The target was an antibiotic biosynthesis monooxygenase from Bacteroidota.

Target sequence: MIVRLVKLRFRESEIPSFLNNFEKVKSDIRAFKGCLYLELLKDAEDPSIFFTHSHWESDEALQGYRNSDLFKGIWANTKPKFSGKPEAWSTNSLDKQV

Starting antibody Fv, numbered sequentially along each chain: VH: QVQLQESGPGLVKPSETLSLTCTVSGFSVTYHDSHWVRQAPGKGLEWLGVIDKDGKTEYNTPFTSRLTISVDTSKNQFSLKLSSVTAADTAVYYCARQDDLADDHWGQGTLVTVSS VL: EIVLTQSPDFQSVTPKEKVTITCRASQSVYKFLHWYQQKPDQSPKLLIKHADDLASGIPSRFSGSGSGTDFTLTINSLEAEDAATYYCQQSLNLPATFGQGTKLEIK

Structure prediction before any mutation:
């Protein structure tokens, strides 16, 4: 299982548009083959910073999404709204307390 | 203020190469994908290909052996070459800027007639 | 390759009436479907992007809806200047494709 974190920084004027568009596509992302979890996070202090937190069955499943038409459409809509370079991490759960 | 303008010969002989240039203003070709679309007389729109902002090209399947799209960033232009033309290539040729997967600005179009 | 099928191919319409044009995709394009208007002897003009987002400068009588494979363009009160051919389009999965067009004429 891959835990994927993507940090996004937006121009403030674009935040309402980003949130509206996420509402339109979030179900498609969550239903994508191999997606196990999806959450949108907002930074507690900087209102321009957001994270997508997702879980994927494998790196192969994550790359299947990232190479998909769905991702292409989401990224084409989202990328022009950035005020800074996006950052991403693919991690493995090492120690989980529930 | 965003403008695109096609230019090139309006008459091309069969078997020769059709060559068009799109001159853009109000934006840089390095910031958007650039498309070519054509329309045969009385027919619908047909996508020919794209050159993306990184200079990578993708062509519609029927044209992969005959079509070349290129960019000149110093002149803010992109170009189309279609080799081995026939009467079936007679059409109005449009250049367009893509933004967010939609072609939001189009040139006025230029008619190219293929005739002996 | 994604095939887009419009309906109807042709429609003769009275001014002030509501007009509906449909576009069906052969596979899902999610929300990433666009509509263009082309008047005689003019280049296409973007009307609606992403199924329902009205392009800048387009009158509010135009609207779009749909997702996945089934999409609709609506003109709520047809004006004489709306006589044109309308195309749906996707560029999500290359090659980019257009519908065959719907021609609207004024009675």
């Amino acid at each position: 299982m891959i835990v994927r974190l993507v940090k996004l920084r937006f121009r403030e004027s674009e935040i309402p548009s980003f949130l509206n568009n996420f509402e339109k596509v979030k179900s498609d992302i969550r239903a994508f083959k191999g997606c196990l979890y999806l959450e949108l996070l907002k930074d507690a202090e900087d209102p321009s910073i957001f994270f997508t937190h997702s879980h994927w069955e494998s790196d192969e499943a994550l790359q299947g999404y990232r190479n998909s038409d769905l991702f292409k459409g989401i990224w084409a809509n989202t990328k022009p709204k950035f005020s800074g370079k996006p950052e991403a991490w693919s991690t493995n759960s090492l120690d989980k307390q529930v | 203020q965003v403008q695109l303008q096609e230019s090139g010969p309006g008459l091309v002989k069969p078997s020769e190469t059709l060559s068009l240039t799109c001159t853009v203003s109000g934006f840089s070709v390095t910031y958007h994908d650039s498309h070519w679309v054509r329309q045969a007389p009385g027919k619908g729109l047909e996508w020919l290909g794209v050159i993306d902002k990184d200079g990578k090209t993708e062509y519609n399947t029927p044209f992969t052996s005959r079509l070349t799209i290129s960019v000149d960033t110093s002149k803010n232009q992109f170009s189309l070459k279609l080799s081995s033309v026939t009467a079936a290539d007679t059409a109005v040729y449009y250049c367009a800027r893509q933004d967010d997967l939609a072609d939001d600005h189009w040139g006025q179009g230029t008619l190219v007639t293929v005739s002996s | 390759e994604i095939v887009l099928t419009q309906s109807p191919d042709f429609q003769s319409v009275t001014p002030k009436e509501k007009v509906t044009i449909t576009c069906r995709a052969s596979q899902s394009v999610y929300k990433f479907l666009h509509w263009y208007q082309q008047k005689p002897d003019q280049s296409p003009k973007l009307l609606i992007k992403h199924a329902d987002d009205l392009a800048s400068g387009i009158p509010s009588r135009f609207s779009g809806s749909g997702s996945g494979t089934d999409f609709t363009l609506t003109i709520n009160s047809l004006e004489a200047e709306d006589a044109a051919t309308y195309y749906c389009q996707q560029s999500l999965n290359l090659p980019a494709t257009f519908g065959q067009g719907t021609k609207l004429e004024i009675k």

All structures and binding outcomes here were computed, and none was measured.

## Round 1: light-chain D52E

The light-chain mutation D52E, in CDR-L2, left predicted binding about the same and was not kept. Asp52 had formed a salt bridge with the target's Lys24, whereas glutamate, with the same charge and one more carbon, found no steady partner. That bridge may have been dispensable because light-chain Asp53 also paired with Lys24.

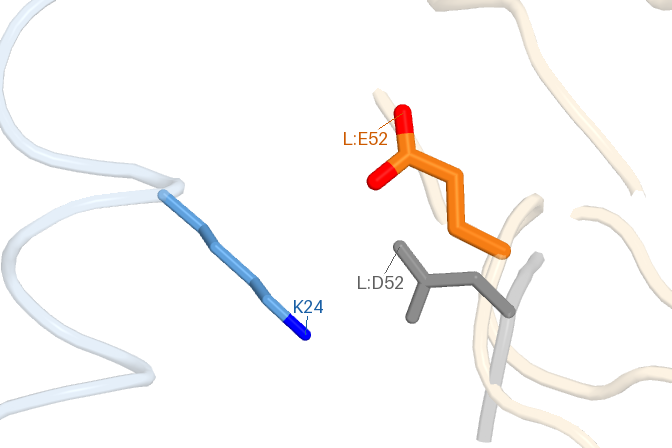
Light-chain D52E beside target Lys24, with the old side chain in gray, the new one in orange and the target in blue. Here and below, any dashes link polar atoms that lie close in one sampled model; a bond that most other predictions lack is treated as absent in the text.

## Round 2: heavy-chain Q98L

With Q98L in heavy-chain CDR-H3, the antibody was predicted to bind far worse. Gln98 had no steady target contact, yet the leucine variant could not be placed reliably. The contacts did not explain this, though the glutamine may have supported the loop's shape.

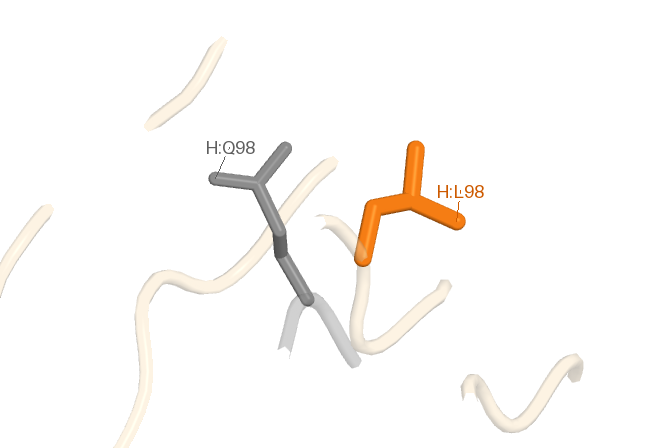
Heavy-chain Q98L overlaid on the parent's pose, with no target residue close enough to draw.

## Round 3: light-chain S91A

The modelled interface improved with S91A in light-chain CDR-L3, and this variant became the parent sequence. Serine and alanine both only grazed the target's Lys72, so direct contact offered no explanation. Removing the hydroxyl may have suited the packing within the antibody.

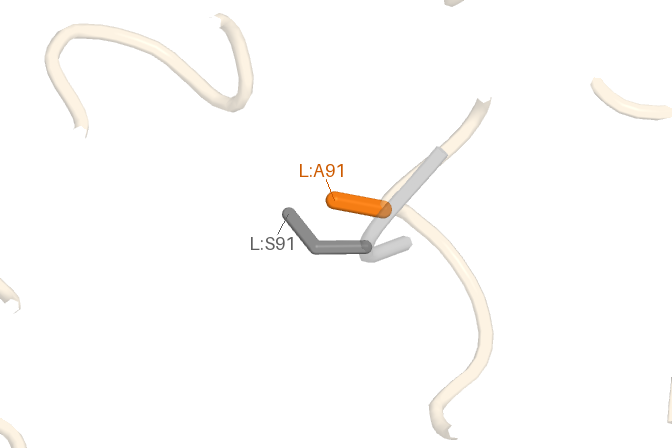
Light-chain S91A, with no target residue near enough to show.

## Round 4: light-chain F32L

F32L, in light-chain CDR-L1, made the modelled interface deteriorate sharply. Phe32 had rested against Gly73 and Ile74 on a target helix, and with leucine no convincing binding arrangement emerged. Glycine leaves the helix backbone exposed, and a flat aromatic ring probably covered that surface better than a smaller, branched side chain could.

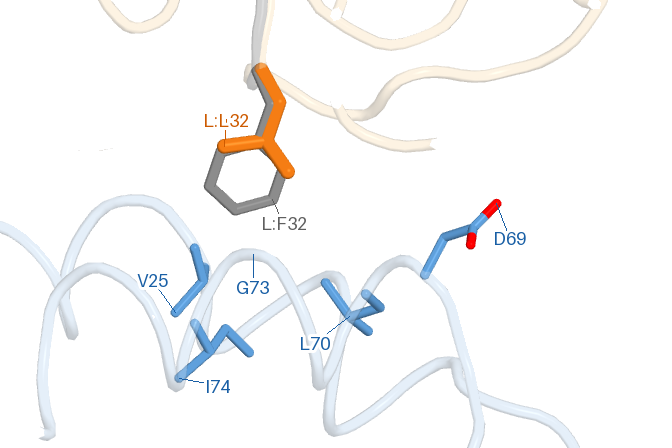
Light-chain F32L overlaid on the parent's pose, near target Val25, Asp69, Leu70, Gly73 and Ile74.

## Round 5: heavy-chain D100H

The heavy-chain CDR-H3 variant D100H was predicted to bind far worse. Asp100 had sat against the target's Asn77, hydrogen bonding to both its side chain and its backbone. With histidine, the antibody's placement became uncertain. A bulkier, mostly neutral ring presumably could not reproduce the bonds of a compact carboxylate.

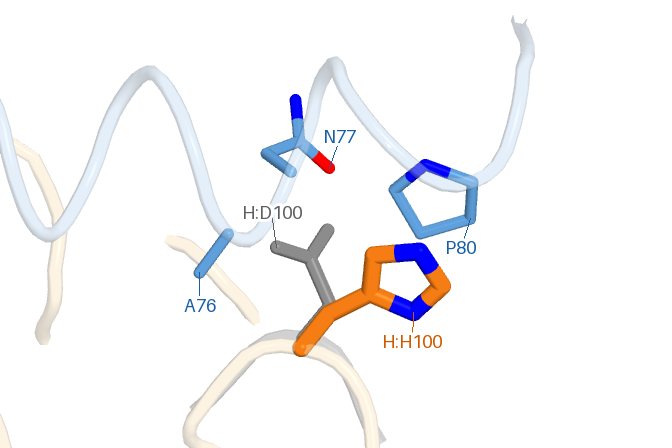
Heavy-chain D100H with target Ala76, Asn77 and Pro80.

## Round 6: light-chain Y30K

Y30K, in light-chain CDR-L1, caused a large deterioration of the modelled interface. Tyr30 had lain against the target's Asp28 and Leu70, while the lysine variant had no well-defined position. Although lysine might seem a natural partner for Asp28, the result suggested that tyrosine's broad ring mattered more than a complementary charge.

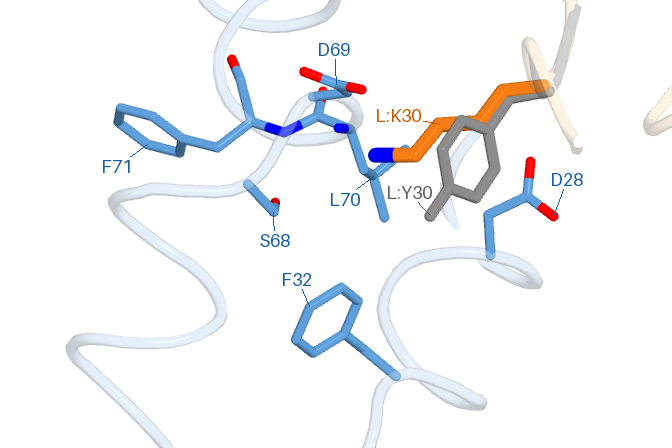
Light-chain Y30K overlaid on the parent's pose, among target residues including Asp28, Asp69 and Leu70.

## Round 7: light-chain Y30R/D53F

The light-chain pair Y30R/D53F was predicted to bind far worse. It removed both the Tyr30 ring from the target's Asp28 and Leu70 and the CDR-L2 salt bridge from Asp53 to the target's Lys24. The resulting complex was too uncertain to reveal new contacts, and this round could not separate the effects of the two mutations.

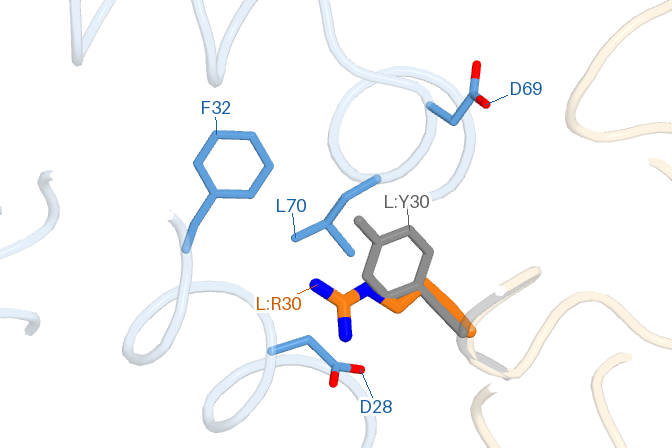
Light-chain Y30R from the double mutant, overlaid on the parent's pose near target Asp28, Phe32, Asp69 and Leu70.

## Round 8: light-chain F32N

With light-chain F32N, the modelled interface deteriorated severely. Small, polar asparagine replaced the ring that had covered the target's Gly73 and Ile74, and the antibody no longer settled into a clear position. Since hydrophobic leucine had also fared badly, the ring's size and shape probably counted alongside its nonpolar character.

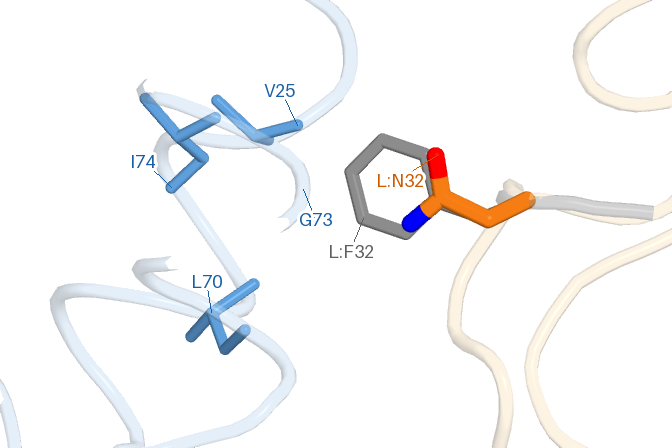
Light-chain F32N overlaid on the parent's pose, with target Val25, Leu70, Gly73 and Ile74.

## Round 9: light-chain K31R/F32R

Predicted binding was far worse for K31R/F32R in light-chain CDR-L1. In the parent sequence, Lys31 hydrogen bonded to the target's Asn21 and leaned on Val25 and the like-charged Lys24. The variant gave no trustworthy complex. Its arginines kept a positive charge at position 31 and added another in place of the Phe32 ring, plausibly a poor match for this patch, though neither was tested alone.

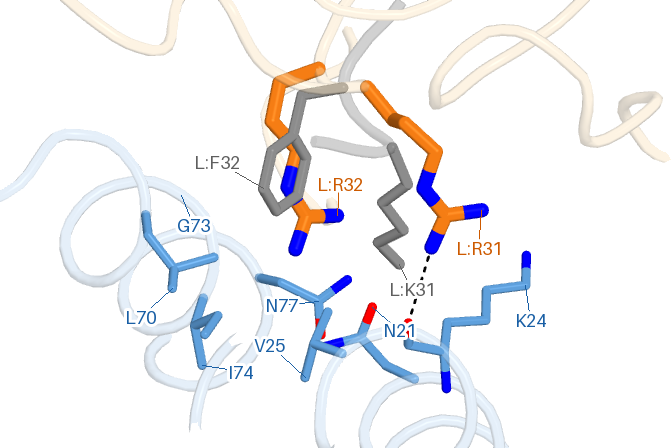
Light-chain K31R/F32R with target residues including Asn21, Lys24, Val25, Gly73 and Ile74.

## Round 10: light-chain Y30V/K31M

The modelled interface deteriorated greatly under light-chain Y30V/K31M, leaving no dependable contacts to inspect. Methionine removed the positive charge near the target's Lys24, but also the amine available to bond with Asn21. Valine was probably too short to span the target's Asp28 and Leu70 as tyrosine had. Either mutation could have contributed.

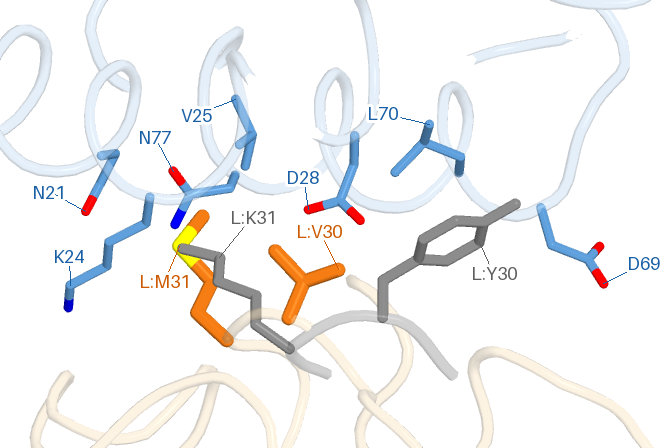
Light-chain Y30V/K31M with target residues including Asn21, Lys24, Asp28 and Leu70.

## Round 11: light-chain Y30R

On its own, light-chain Y30R was predicted to bind far worse. Trading the ring beside the target's Asp28 and Leu70 for a flexible, charged side chain again left the binding position unresolved. This mutation was therefore enough to produce a loss like that of round 7, and the effect of D53F remained unknown.

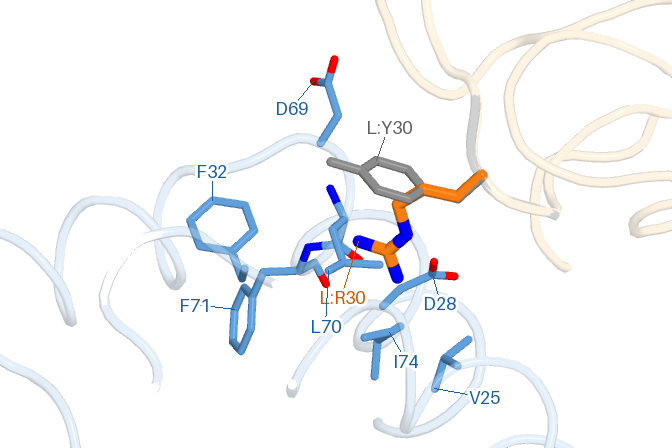
Light-chain Y30R overlaid on the parent's pose, among target residues including Val25, Asp28, Leu70 and Ile74.

## Round 12: light-chain K31F/N93K

The light-chain pair K31F/N93K was predicted to bind better and became the parent sequence. Phe31 gave up lysine's hydrogen bond to the target's Asn21, but nestled against Asn21, Lys24 and Val25 without bringing two positive charges together. In CDR-L3, Lys93 stayed against the target's Asp69 and replaced asparagine's hydrogen bond with a salt bridge. Both changes made chemical sense, but neither could be credited alone.

Contacts also shifted elsewhere. Heavy-chain Asp100 gained a salt bridge to the target's Lys81 while losing its packing and side-chain hydrogen bond with Asn77, which heavy-chain Leu101 now touched. Light-chain His50 gained a hydrogen bond to the target's Asn21, and light-chain Leu92 lost a backbone hydrogen bond to the target's Lys72.

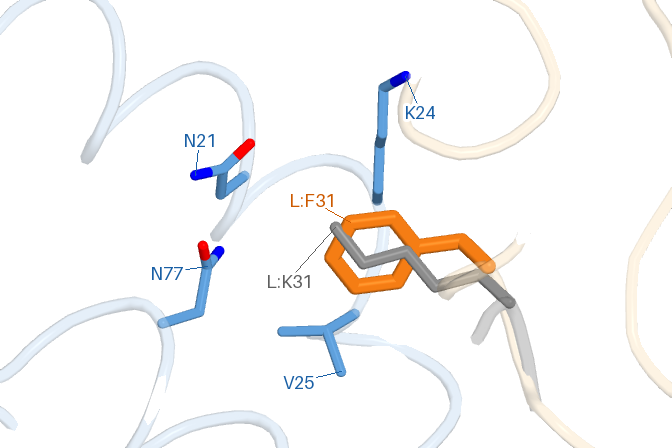
Light-chain K31F from the double mutant, with target Asn21, Lys24, Val25 and Asn77.

## Round 13: light-chain L92Y

L92Y, in light-chain CDR-L3, made the modelled interface deteriorate steeply. Leu92 had pressed against the target's Asp69, and the tyrosine variant could not be positioned with confidence. The larger, more rigid side chain may not have fitted so close to the target helix.

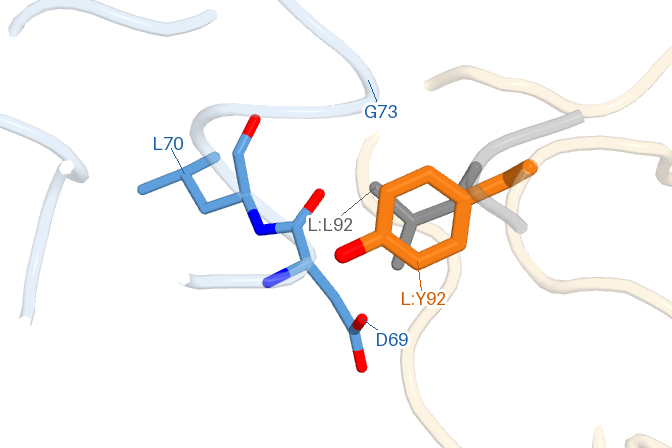
Light-chain L92Y with target Asp69, Leu70 and Gly73.

## Round 14: heavy-chain L101M

With L101M in heavy-chain CDR-H3, the antibody was predicted to bind worse. Leucine had contacted the target's Ala76 and Asn77, whereas methionine lay against Gly73 and Ala76. Heavy-chain Asp100 regained its hydrogen bond to Asn77, but the light chain lost both the His50 bond to target Asn21 and the Lys93 bridge to target Asp69. The unbranched side chain may have nudged the whole antibody into a poorer fit.

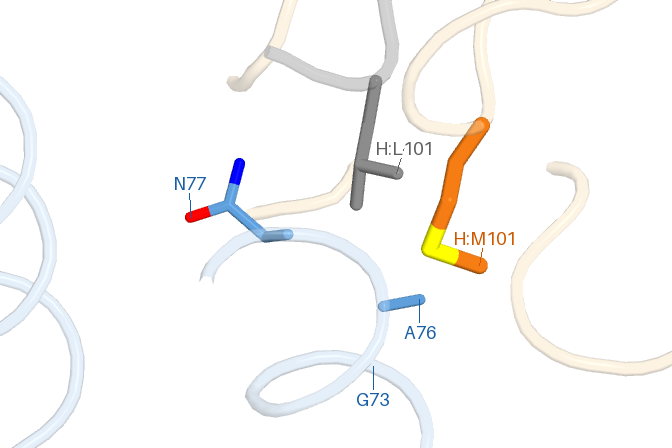
Heavy-chain L101M with target Gly73, Ala76 and Asn77.

## Round 15: light-chain F32V/L92R

Light-chain F32V/L92R gave far worse predicted binding. Phe32 had been covering the target's Gly73, Ile74 and Asn77, with Leu92 against Asp69, and no reliable complex remained after their replacement. Arginine could in principle have paired with Asp69, but any such benefit did not rescue the variant. Losing the ring was a likely cause, given earlier rounds, although L92R may have hurt too.

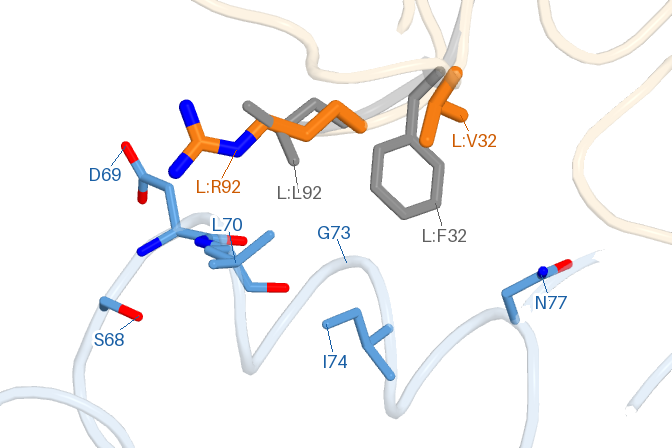
Light-chain F32V/L92R overlaid on the parent's pose, near target residues including Asp69, Gly73, Ile74 and Asn77.

## Round 16: heavy-chain Y31S

Y31S, in heavy-chain CDR-H1, improved the modelled interface and was carried into the parent sequence. Neither tyrosine nor serine touched the target consistently, so the contacts left the gain unexplained. An indirect effect on the neighbouring loops was one possibility.

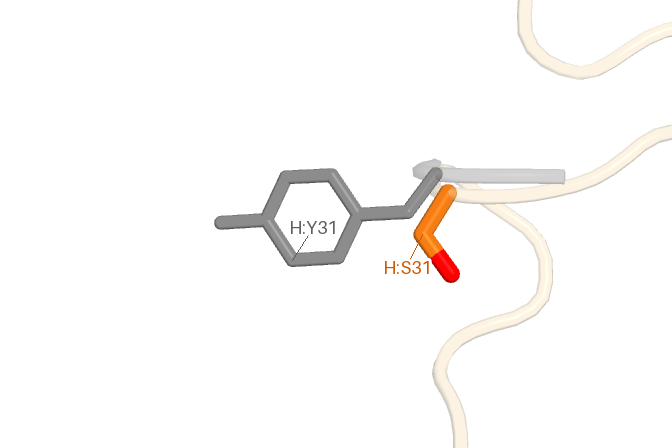
Heavy-chain Y31S, with no target residue close enough to appear.

## Round 17: light-chain Q27R

Predicted binding was essentially unchanged by Q27R in light-chain CDR-L1, and the mutation was not kept. Gln27 had only brushed the target's Asp69, while arginine lay against it and formed a salt bridge. Light-chain Lys93 already paired with that aspartate, so a second positive partner may have had little to add.

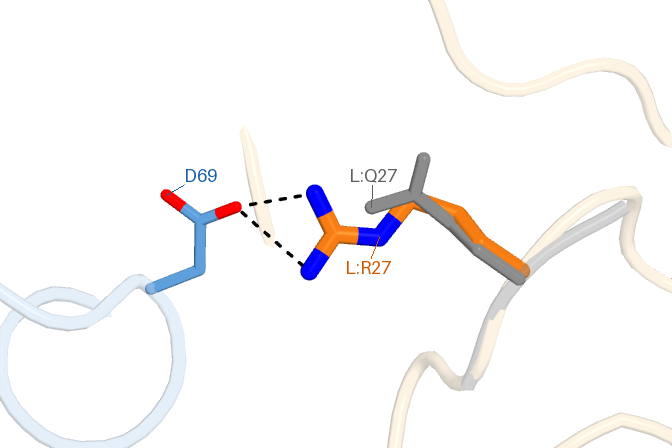
Light-chain Q27R with target Asp69.

## What the predictions favored

The best design carried light-chain K31F/S91A/N93K and heavy-chain Y31S. It was predicted to bind far better than the starting antibody, with a confidently modelled interface.

Final sequence: VH: QVQLQESGPGLVKPSETLSLTCTVSGFSVTSHDSHWVRQAPGKGLEWLGVIDKDGKTEYNTPFTSRLTISVDTSKNQFSLKLSSVTAADTAVYYCARQDDLADDHWGQGTLVTVSS VL: EIVLTQSPDFQSVTPKEKVTITCRASQSVYFFLHWYQQKPDQSPKLLIKHADDLASGIPSRFSGSGSGTDFTLTINSLEAEDAATYYCQQALKLPATFGQGTKLEIK

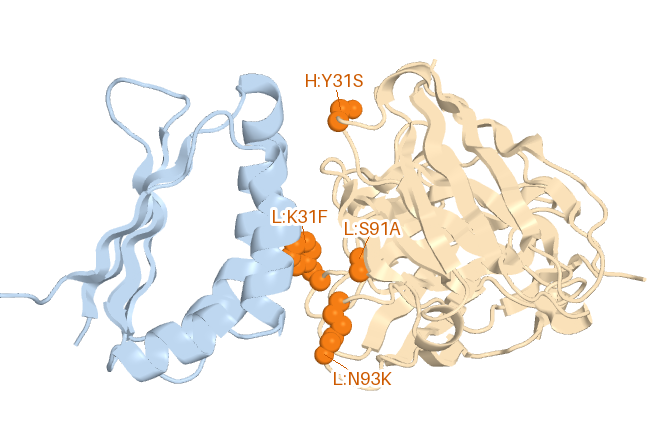
The whole final complex, with the target in pale blue, the antibody in pale orange and side chains that differ from the start as orange spheres.

Against this helical site, the predictions favored an aromatic stretch in light-chain CDR-L1. Tyr30 lay on the target's Asp28 and Leu70, Phe31 on its Asn21, Lys24 and Val25, and Phe32 on its Gly73, Ile74 and Asn77. Every variant that replaced Tyr30 or Phe32 was predicted to bind far worse, although no other aromatic residue was tried at either position. Leucine was preferred at light-chain 92, against target Asp69, and at heavy-chain 101, against target Ala76 and Asn77.

Around that packing, the favored design matched the target's charges. Light-chain Asp52 and Asp53 paired with target Lys24, light-chain Lys93 with target Asp69, and heavy-chain Asp100 with target Lys81. Asp100 and light-chain His50 also hydrogen bonded to target Asn21. Support for light-chain Phe31 and Lys93 came only as a pair, and not every salt bridge counted: losing one at light-chain 52 or adding one at light-chain 27 changed little.

The predictions argued against trading the rings at light-chain 30 and 32 for smaller or positively charged side chains, enlarging light-chain Leu92, or putting histidine at heavy-chain 100 or methionine at 101. Where there was little or no direct contact, they favored keeping heavy-chain Gln98 and using small residues, alanine at light-chain 91 and serine at heavy-chain 31.